Editing a minibinder against a YCII-related domain

The starting design was a 77-residue minibinder that laid a four-stranded sheet against its target, a YCII-related domain-containing protein from Actinomycetes. Every structure and every effect on binding described here came from computation, not experiment.

Target sequence: MYVIVFRYQAPLETVDSLKEAHYTHPEGVFAQGLAQVAGPLEPRRGGVVLAEGPREAVEAAVAADPFVTSGAATAEILCFRPTWRRGGADAGSS

Starting binder: MKVKYVEEYKDEGGDSWLVLIHDKDGKIYLYLLIFIDGKLKPFEFIFDSVDEAKSFVSKLDKDDAEKAYEFARERAR

This is the structural model for those sequences.
């Protein structure tokens, strides 16, 4: 599992102008189905995305993110072995 | 990039939080990821040492994610 930390390098006005592209870019973590949940840091210096998938797919999607390609944010990818499961629900339902 | 410390807490209501501690450029970054009602409420705290970061973690409420959230909000800058 991955924690992706975006740290803004541009004014929030610039970041806000890129937010739609960030969520909708066909190669990004959201459109590729890798992102599980996301939220803004408090205070709003950046954002966090929790992702699952192959390492190479996560790395490629982060590198393609419009925040990253424009220079509006840097990104870090933190890898850890989950002992936690969000929501708890699932696995047996399919 | 590997984290140096991971700790996980869950309450009876199914809310939870996750702590990751990461060493970068001589500083200790603590990411506190609080999950309430399926929403991620992340925080970043920066410390001079791992001991200070772990002391912060020791003060988080281990049984109530809403209390952990309020504690984090009061300290976020």
């Amino acid at each position: 599992m991955y924690v992706i930390v975006f740290r803004y390098q541009a004014p929030l006005e610039t970041v806000d102008s890129l937010k739609e592209a960030h969520y909708t870019h066909p190669e990004g973590v959201f459109a590729q189905g890798l992102a599980q949940v996301a939220g803004p840091l408090e205070p709003r210096r950046g954002g966090v995305v929790l992702a699952e998938g192959p390492r190479e797919a996560v790395e490629a999607a982060v590198a393609a993110d419009p925040f990253v390609t424009s220079g509006a944010a840097t990104a870090e990818i933190l890898c850890f072995r989950p002992t936690w499961r969000r929501g708890g629900a699932d696995a047996g339902s399919s | 990039m590997k984290v140096k410390y991971v700790e996980e807490y869950k309450d009876e209501g199914g809310d939870s939080w996750l702590v990751l501690i990461h060493d970068k450029d001589g500083k200790i970054y603590l990411y506190l990821l609080i999950f309430i009602d399926g929403k991620l409420k992340p925080f970043e705290f920066i410390f001079d040492s791992v001991d200070e970061a772990k002391s912060f973690v020791s003060k988080l409420d281990k049984d109530d994610a809403e209390k952990a959230y309020e504690f984090a909000r009061e300290r976020a800058r």

The binder's first strand ran past target C79, F80, T83 and W84. Its middle strands covered a hydrophobic patch that included target V3, V5, L78 and F80, and its fourth strand followed the target from V37 to E42. Binder K24 and E44 formed salt bridges with target E76 and R7, respectively. All edits were to the binder, and each mutant was built from and compared with the baseline, the best design up to that point.

1. V3I and F35H were made together. In the first strand, binder V3 only grazed target L78, C79 and F80, while F35 in the third rested on target L50. Predicted binding weakened, and both edits were dropped. I3 reached target F80, but H35 made little contact, and binder E8 and K10 lost their hold around target W84. A polar histidine may have suited the hydrophobic patch poorly, though neither edit was tested alone.

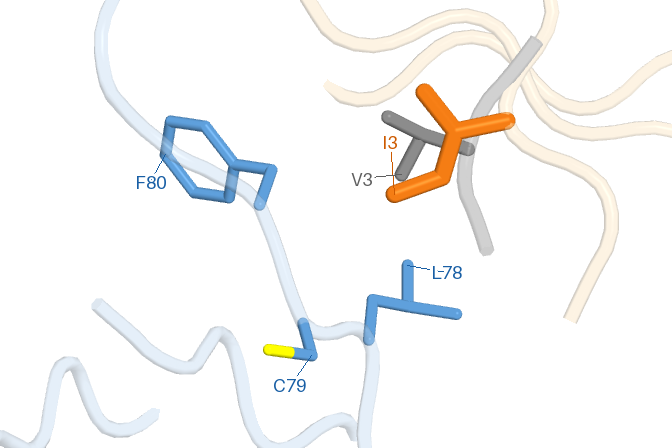
V3I beside target L78, C79 and F80, with the old side chain in gray, the new one in orange and target residues in blue. Each close-up shows one of several predicted models, with close polar atoms joined by dashes; the discussion ignores those that don't recur across predictions.

2. K10R changed a first-strand lysine that lay against target W84. The prediction was that this mutant might well bind just as before, so lysine stayed. The arginine only brushed W84, and binder R77 lost a backbone hydrogen bond to target R45, suggesting that neither contact mattered much here.

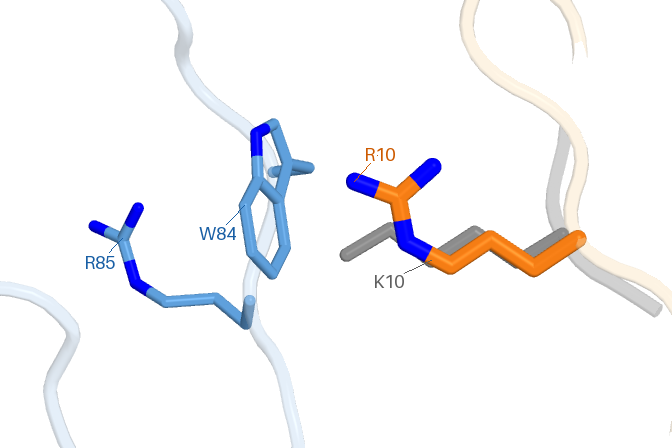
K10R with target W84 and R85.

3. M1L replaced the binder's first residue, whose backbone hydrogen-bonded to that of target C79. The edit was neutral for predicted affinity and was not kept. Leucine leaned on target I77, L78 and C79, so the new packing may simply have offset the lost hydrogen bond.

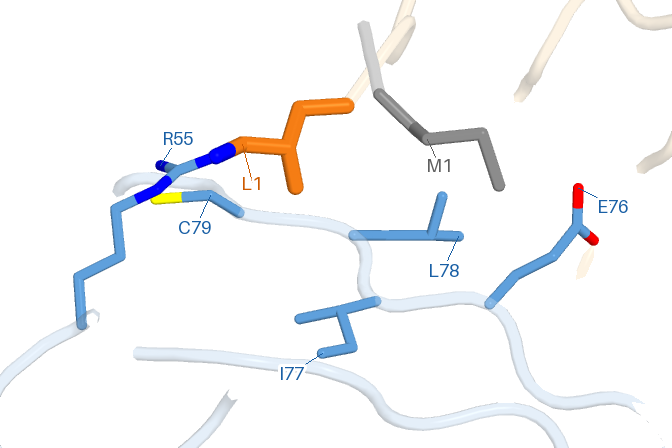
M1L with target R55, E76, I77, L78 and C79.

4. L40S altered a fourth-strand leucine nestled against target V37, A38 and V48. Computed binding fell sharply, and leucine was retained. The mutant could not be placed reliably on the target, so its contacts were unknown. A small, polar serine probably could not replace the hydrophobic cover that leucine had provided.

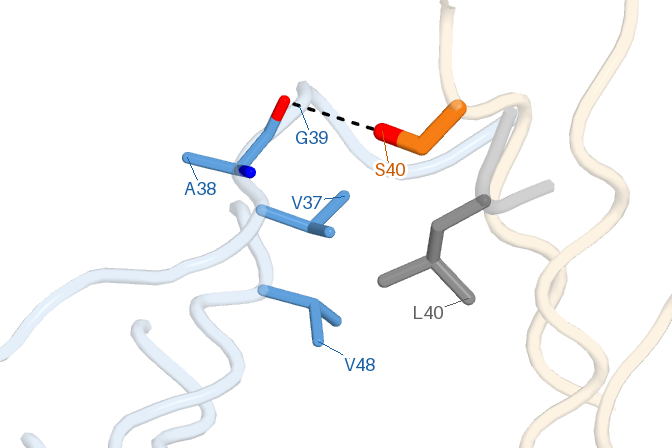
L40S with target V37, A38, G39 and V48.

5. A76Y enlarged a loop alanine near the binder's C-terminus that had only marginal contact with target E42 and P43. Relative to the baseline, it made a poorer predicted binder. Tyrosine did pack against both residues, but the hydrogen bonds from binder Y69 to target E42 and from binder R77 to target R45 disappeared. Accommodating the ring may have cost more than it returned.

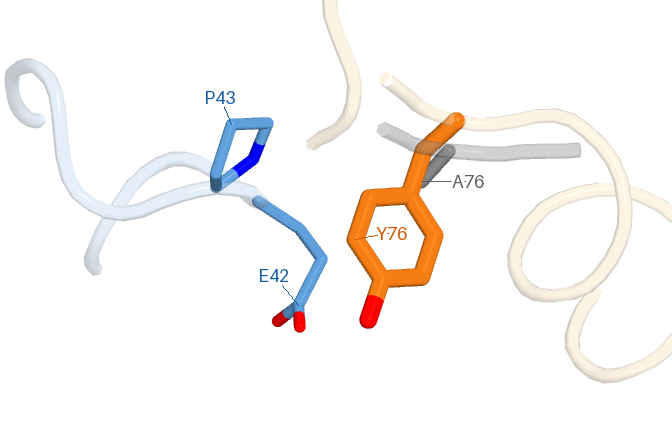
A76Y with target E42 and P43.

6. F43E replaced a fourth-strand phenylalanine that lay against target E42. In the model, this mutant looked like a worse binder than the baseline. Glutamate scarcely reached target L41 and E42, binder P42 lost its backbone pairing with E42, and binder E8 lost its hydrogen bonds. Losing the ring's packing was a likely cause, perhaps compounded by placing one acid near another.

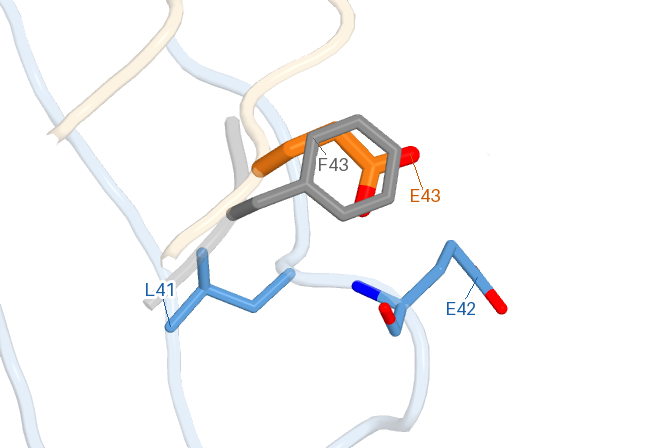
F43E with target L41 and E42.

7. E8F removed a first-strand glutamate that hydrogen-bonded to target T83 and the backbone of W84, and also packed against W84. Predicted binding was essentially unchanged, and the starting design remained the baseline. Phenylalanine only skimmed target G88, and binder K10 left W84, while binder R73 gained contact with target E42. The glutamate's hydrogen bonds apparently brought little net benefit, or the new contact compensated.

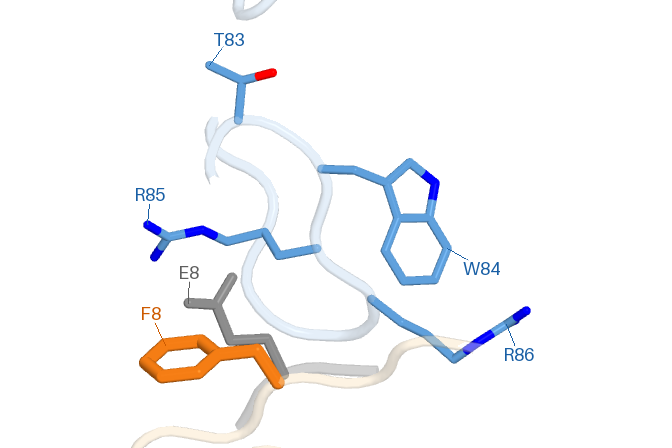
E8F with target T83, W84, R85 and R86.

8. M1G and P42A came as a pair. Binder M1 had its backbone bond to target C79, while P42 in the fourth strand touched target G39, P40, L41 and V48 and paired with the backbone of E42. The computation suggested that this mutant might well bind more avidly, and it became the baseline. G1 hardly met the target, whereas A42 kept the L41 contact and the E42 pairing. Nearby packing shifted, with binder L33 moving to target V48 and binder F35 to target V37. Proline restricts the backbone and lacks an amide hydrogen, so removing it may have let the strand settle, but M1G could also have contributed.

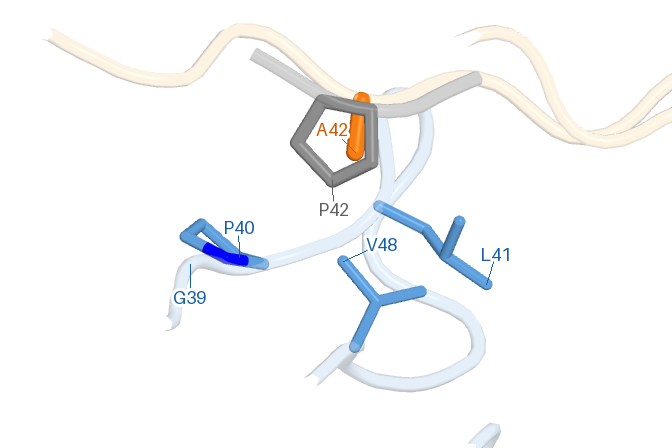
P42A with target G39, P40, L41 and V48.

9. F43Q put a neutral amide in place of the ring resting on target E42. The edit reduced predicted affinity and was discarded. Glutamine made only glancing contact with target L41 and E42, and binder E44 came off L41. Since glutamine carries no charge, repulsion alone seemed insufficient to explain this position's preferences.

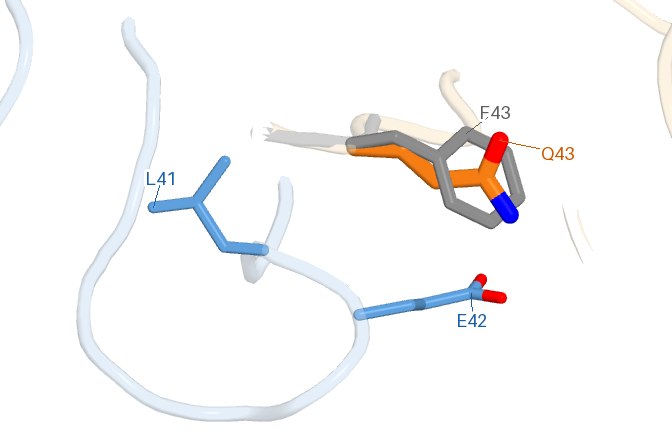
F43Q with target L41 and E42.

10. E8M changed the first-strand glutamate, which in this baseline hydrogen-bonded to the side chain and backbone of target T83. Modelled binding improved, and the edit was carried forward. Methionine lay along target F80, P82, T83 and W84. The backbones of binder M8 and K10 paired with target R85, and binder Y9 met R85 and R86. A flexible hydrophobic chain probably fitted this surface in a way that the rigid phenylalanine had not, although the two were tried on different baselines.

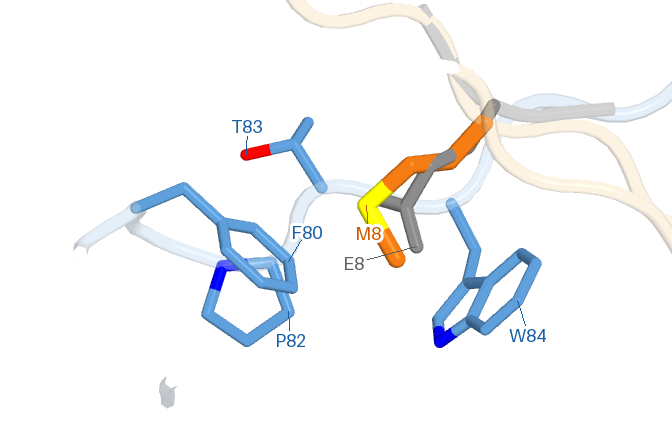
E8M with target F80, P82, T83 and W84.

11. M8Q and K10R changed both that methionine and the lysine lying on target W84, each of which paired with the backbone of target R85. Relative to the baseline, they gave an equivalent predicted binder and were not adopted. Q8 packed against target P82, T83 and W84 and hydrogen-bonded to T83, while R10 had no lasting contact and binder Y9 left target R85 and R86. Glutamine, similar in length to methionine, may have made up for those losses with its polar bonds.

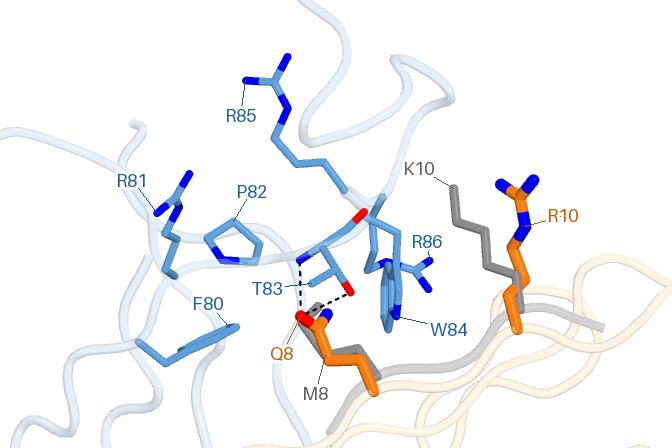
M8Q and K10R with the target stretch from F80 to R86.

12. V6F and Y9Q both fell in the first strand, where V6 touched target F80 and Y9 lay against target R85 and R86. The modelled mutant looked neither better nor worse, so the baseline stood. F6 spread across target F80, R81 and P82, and Q9 kept R86, but binder M8 lost F80, T83 and its backbone bond to R85. Gains and losses plausibly cancelled.

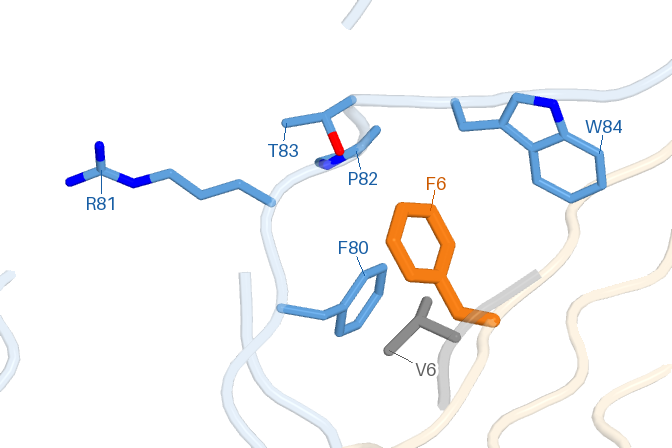
V6F with target F80, R81, P82, T83 and W84.

13. L18V shortened a second-strand leucine that by now rested on target W84. Predicted binding weakened relative to the baseline. Valine contacted target F80 instead, which suggested that hydrophobicity alone was not enough and that leucine's longer reach toward the tryptophan mattered.

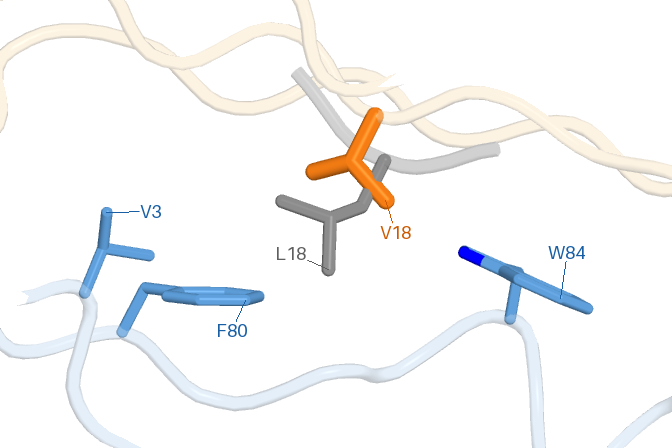
L18V with target V3, F80 and W84.

14. V3I and M8E changed the binder valine touching target L78 and the methionine lying on target F80 and P82 to W84. By the prediction, this mutant might well bind less avidly, and it was set aside. I3 added contact with target C79, but E8 barely engaged the target, and binder Y9 and K10 lost their packing. Undoing the earlier methionine edit was the likeliest cause, though a cost from V3I could not be excluded.

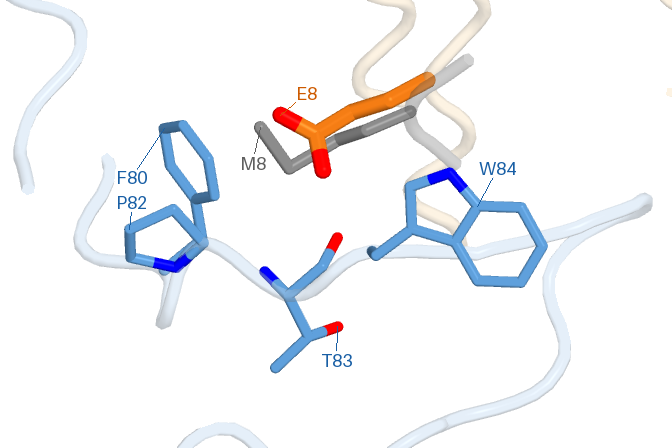
M8E with target F80, P82, T83 and W84.

15. M8R and W17F replaced the same methionine and a second-strand tryptophan that only grazed target W84. Together they reduced computed affinity, and neither was kept. R8 retained target W84 and the backbone bond to R85 but gave up F80, P82 and T83. F17 made no stable contact, and binder K10 lost its pairing with R85. A charged side chain may have fitted methionine's site poorly, but the effect of W17F was not separated out.

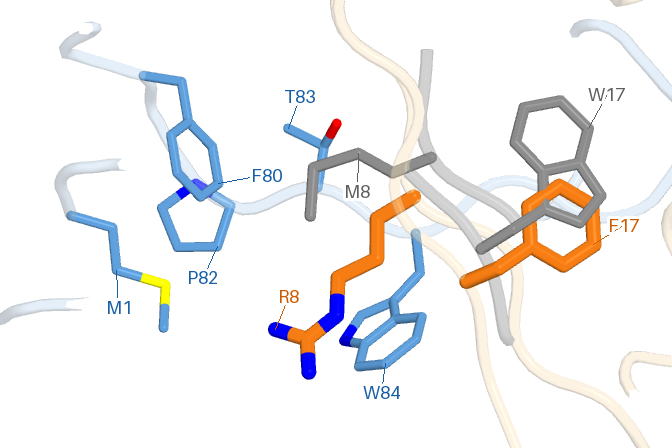
M8R and W17F with target M1, F80, P82, T83 and W84.

16. L20W and R77M were combined. L20, in the second strand, sat on target V3, L78 and F80, while the binder's terminal R77 had no persistent contact. Predicted binding dropped steeply, and the baseline was unchanged. W20 touched target V3, V5, E76, I77 and L78, but binder V6 and M8 both lost target F80, and M77 stayed unengaged. The bulky indole probably disturbed the neighbouring first strand, although it was not tested alone.

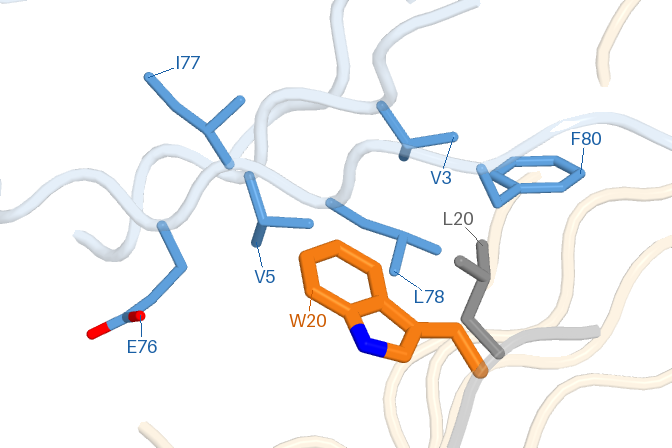
L20W with target V3, V5, E76, I77, L78 and F80.

17. A42G removed the methyl group from a residue that touched target L41 and paired with the backbone of target E42. It made an equivalent binder in the prediction, so alanine stayed. Glycine formed backbone bonds with target P40 and E42, and binder L40 gained packing, while binder E44 lost its contacts with L41 and E42. Backbone pairing seemed to matter more here than the methyl group.

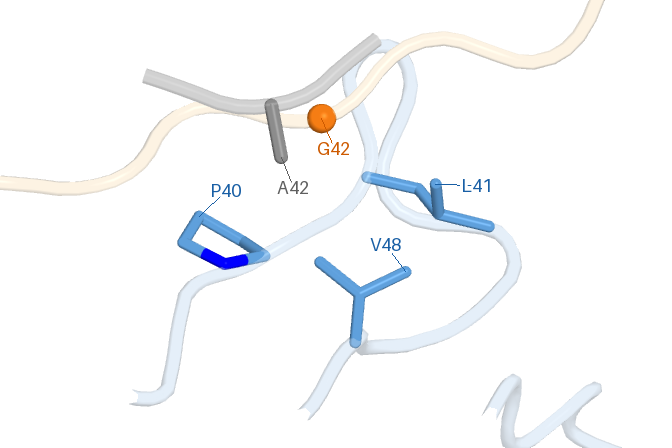
A42G with target P40, L41 and V48.

18. Y9I and A42F changed the tyrosine on target R85 and R86 and the alanine on target L41. As modelled, this mutant looked like a far worse binder than the baseline. I9 kept only R85. F42 contacted target V5, P40, L41, G47 and V48 and preserved its backbone pairing, but binder Y31 and E44 lost L41. The ring may have crowded out its neighbours, with an unknown share of the damage coming from Y9I.

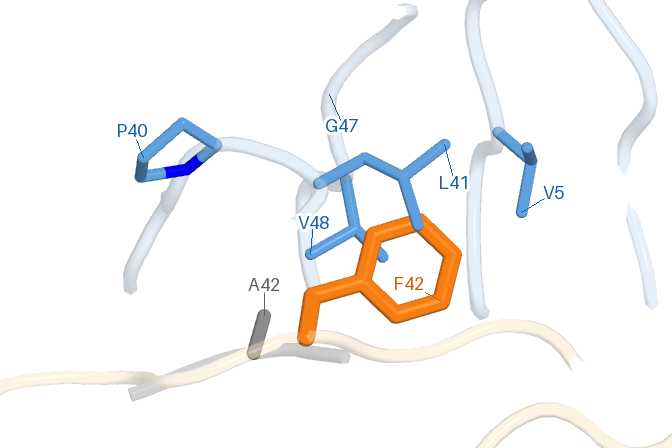
A42F with target V5, P40, L41, G47 and V48.

19. F43K put a positive charge in place of the phenylalanine on target E42. Predicted binding weakened, and phenylalanine was retained. Lysine formed a salt bridge with E42, while binder A76 lost contact with that residue. An ion pair, which carries a cost in shed water, was apparently no substitute for the ring's packing.

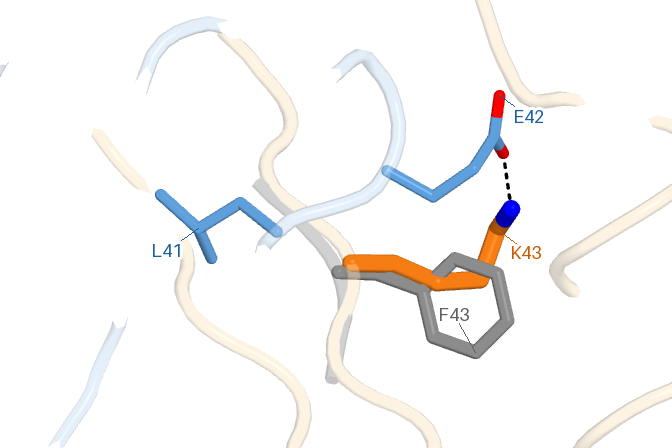
F43K with target L41 and E42.

The best design overall was mutant 10, which carried M1G, E8M and P42A. It was predicted to bind better than the starting design, and its interface was modelled with confidence.

Final binder: GKVKYVEMYKDEGGDSWLVLIHDKDGKIYLYLLIFIDGKLKAFEFIFDSVDEAKSFVSKLDKDDAEKAYEFARERAR

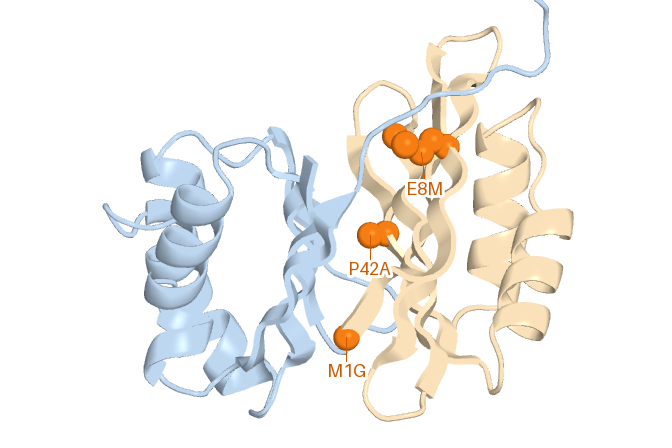
The whole final complex, with the target in pale blue, the binder in pale orange and side chains that differ from the start as orange spheres.

Taken together, the predictions favored a sheet with moderately sized hydrophobic side chains at its centre and backbone pairing along both edges. Leucine was preferred at binder 18 against target W84, at binder 20 against target V3, L78 and F80, and at binder 40 against target V37 and A38. Binder 8 did best with a flexible, uncharged chain along target P82 to W84, either methionine or, in a paired edit, glutamine. Binder 42 suited a small residue, alanine or glycine, paired with the backbone of target E42, and binder 43 favored phenylalanine over every polar replacement tried. The salt bridges from binder K24 and E44 and the hydrogen bond from binder Y31 to target R7 persisted in the final design, but those positions were never edited.

The predictions argued against shortening the leucines at binder 18 and 40, placing a charge at 43, or adding tyrosine at 76. Paired edits also cast doubt on large aromatics at 20 and 42, histidine at 35 and arginine at 8. A bigger side chain often touched more of the target while its neighbours lost their contacts, and none of those trades improved predicted binding.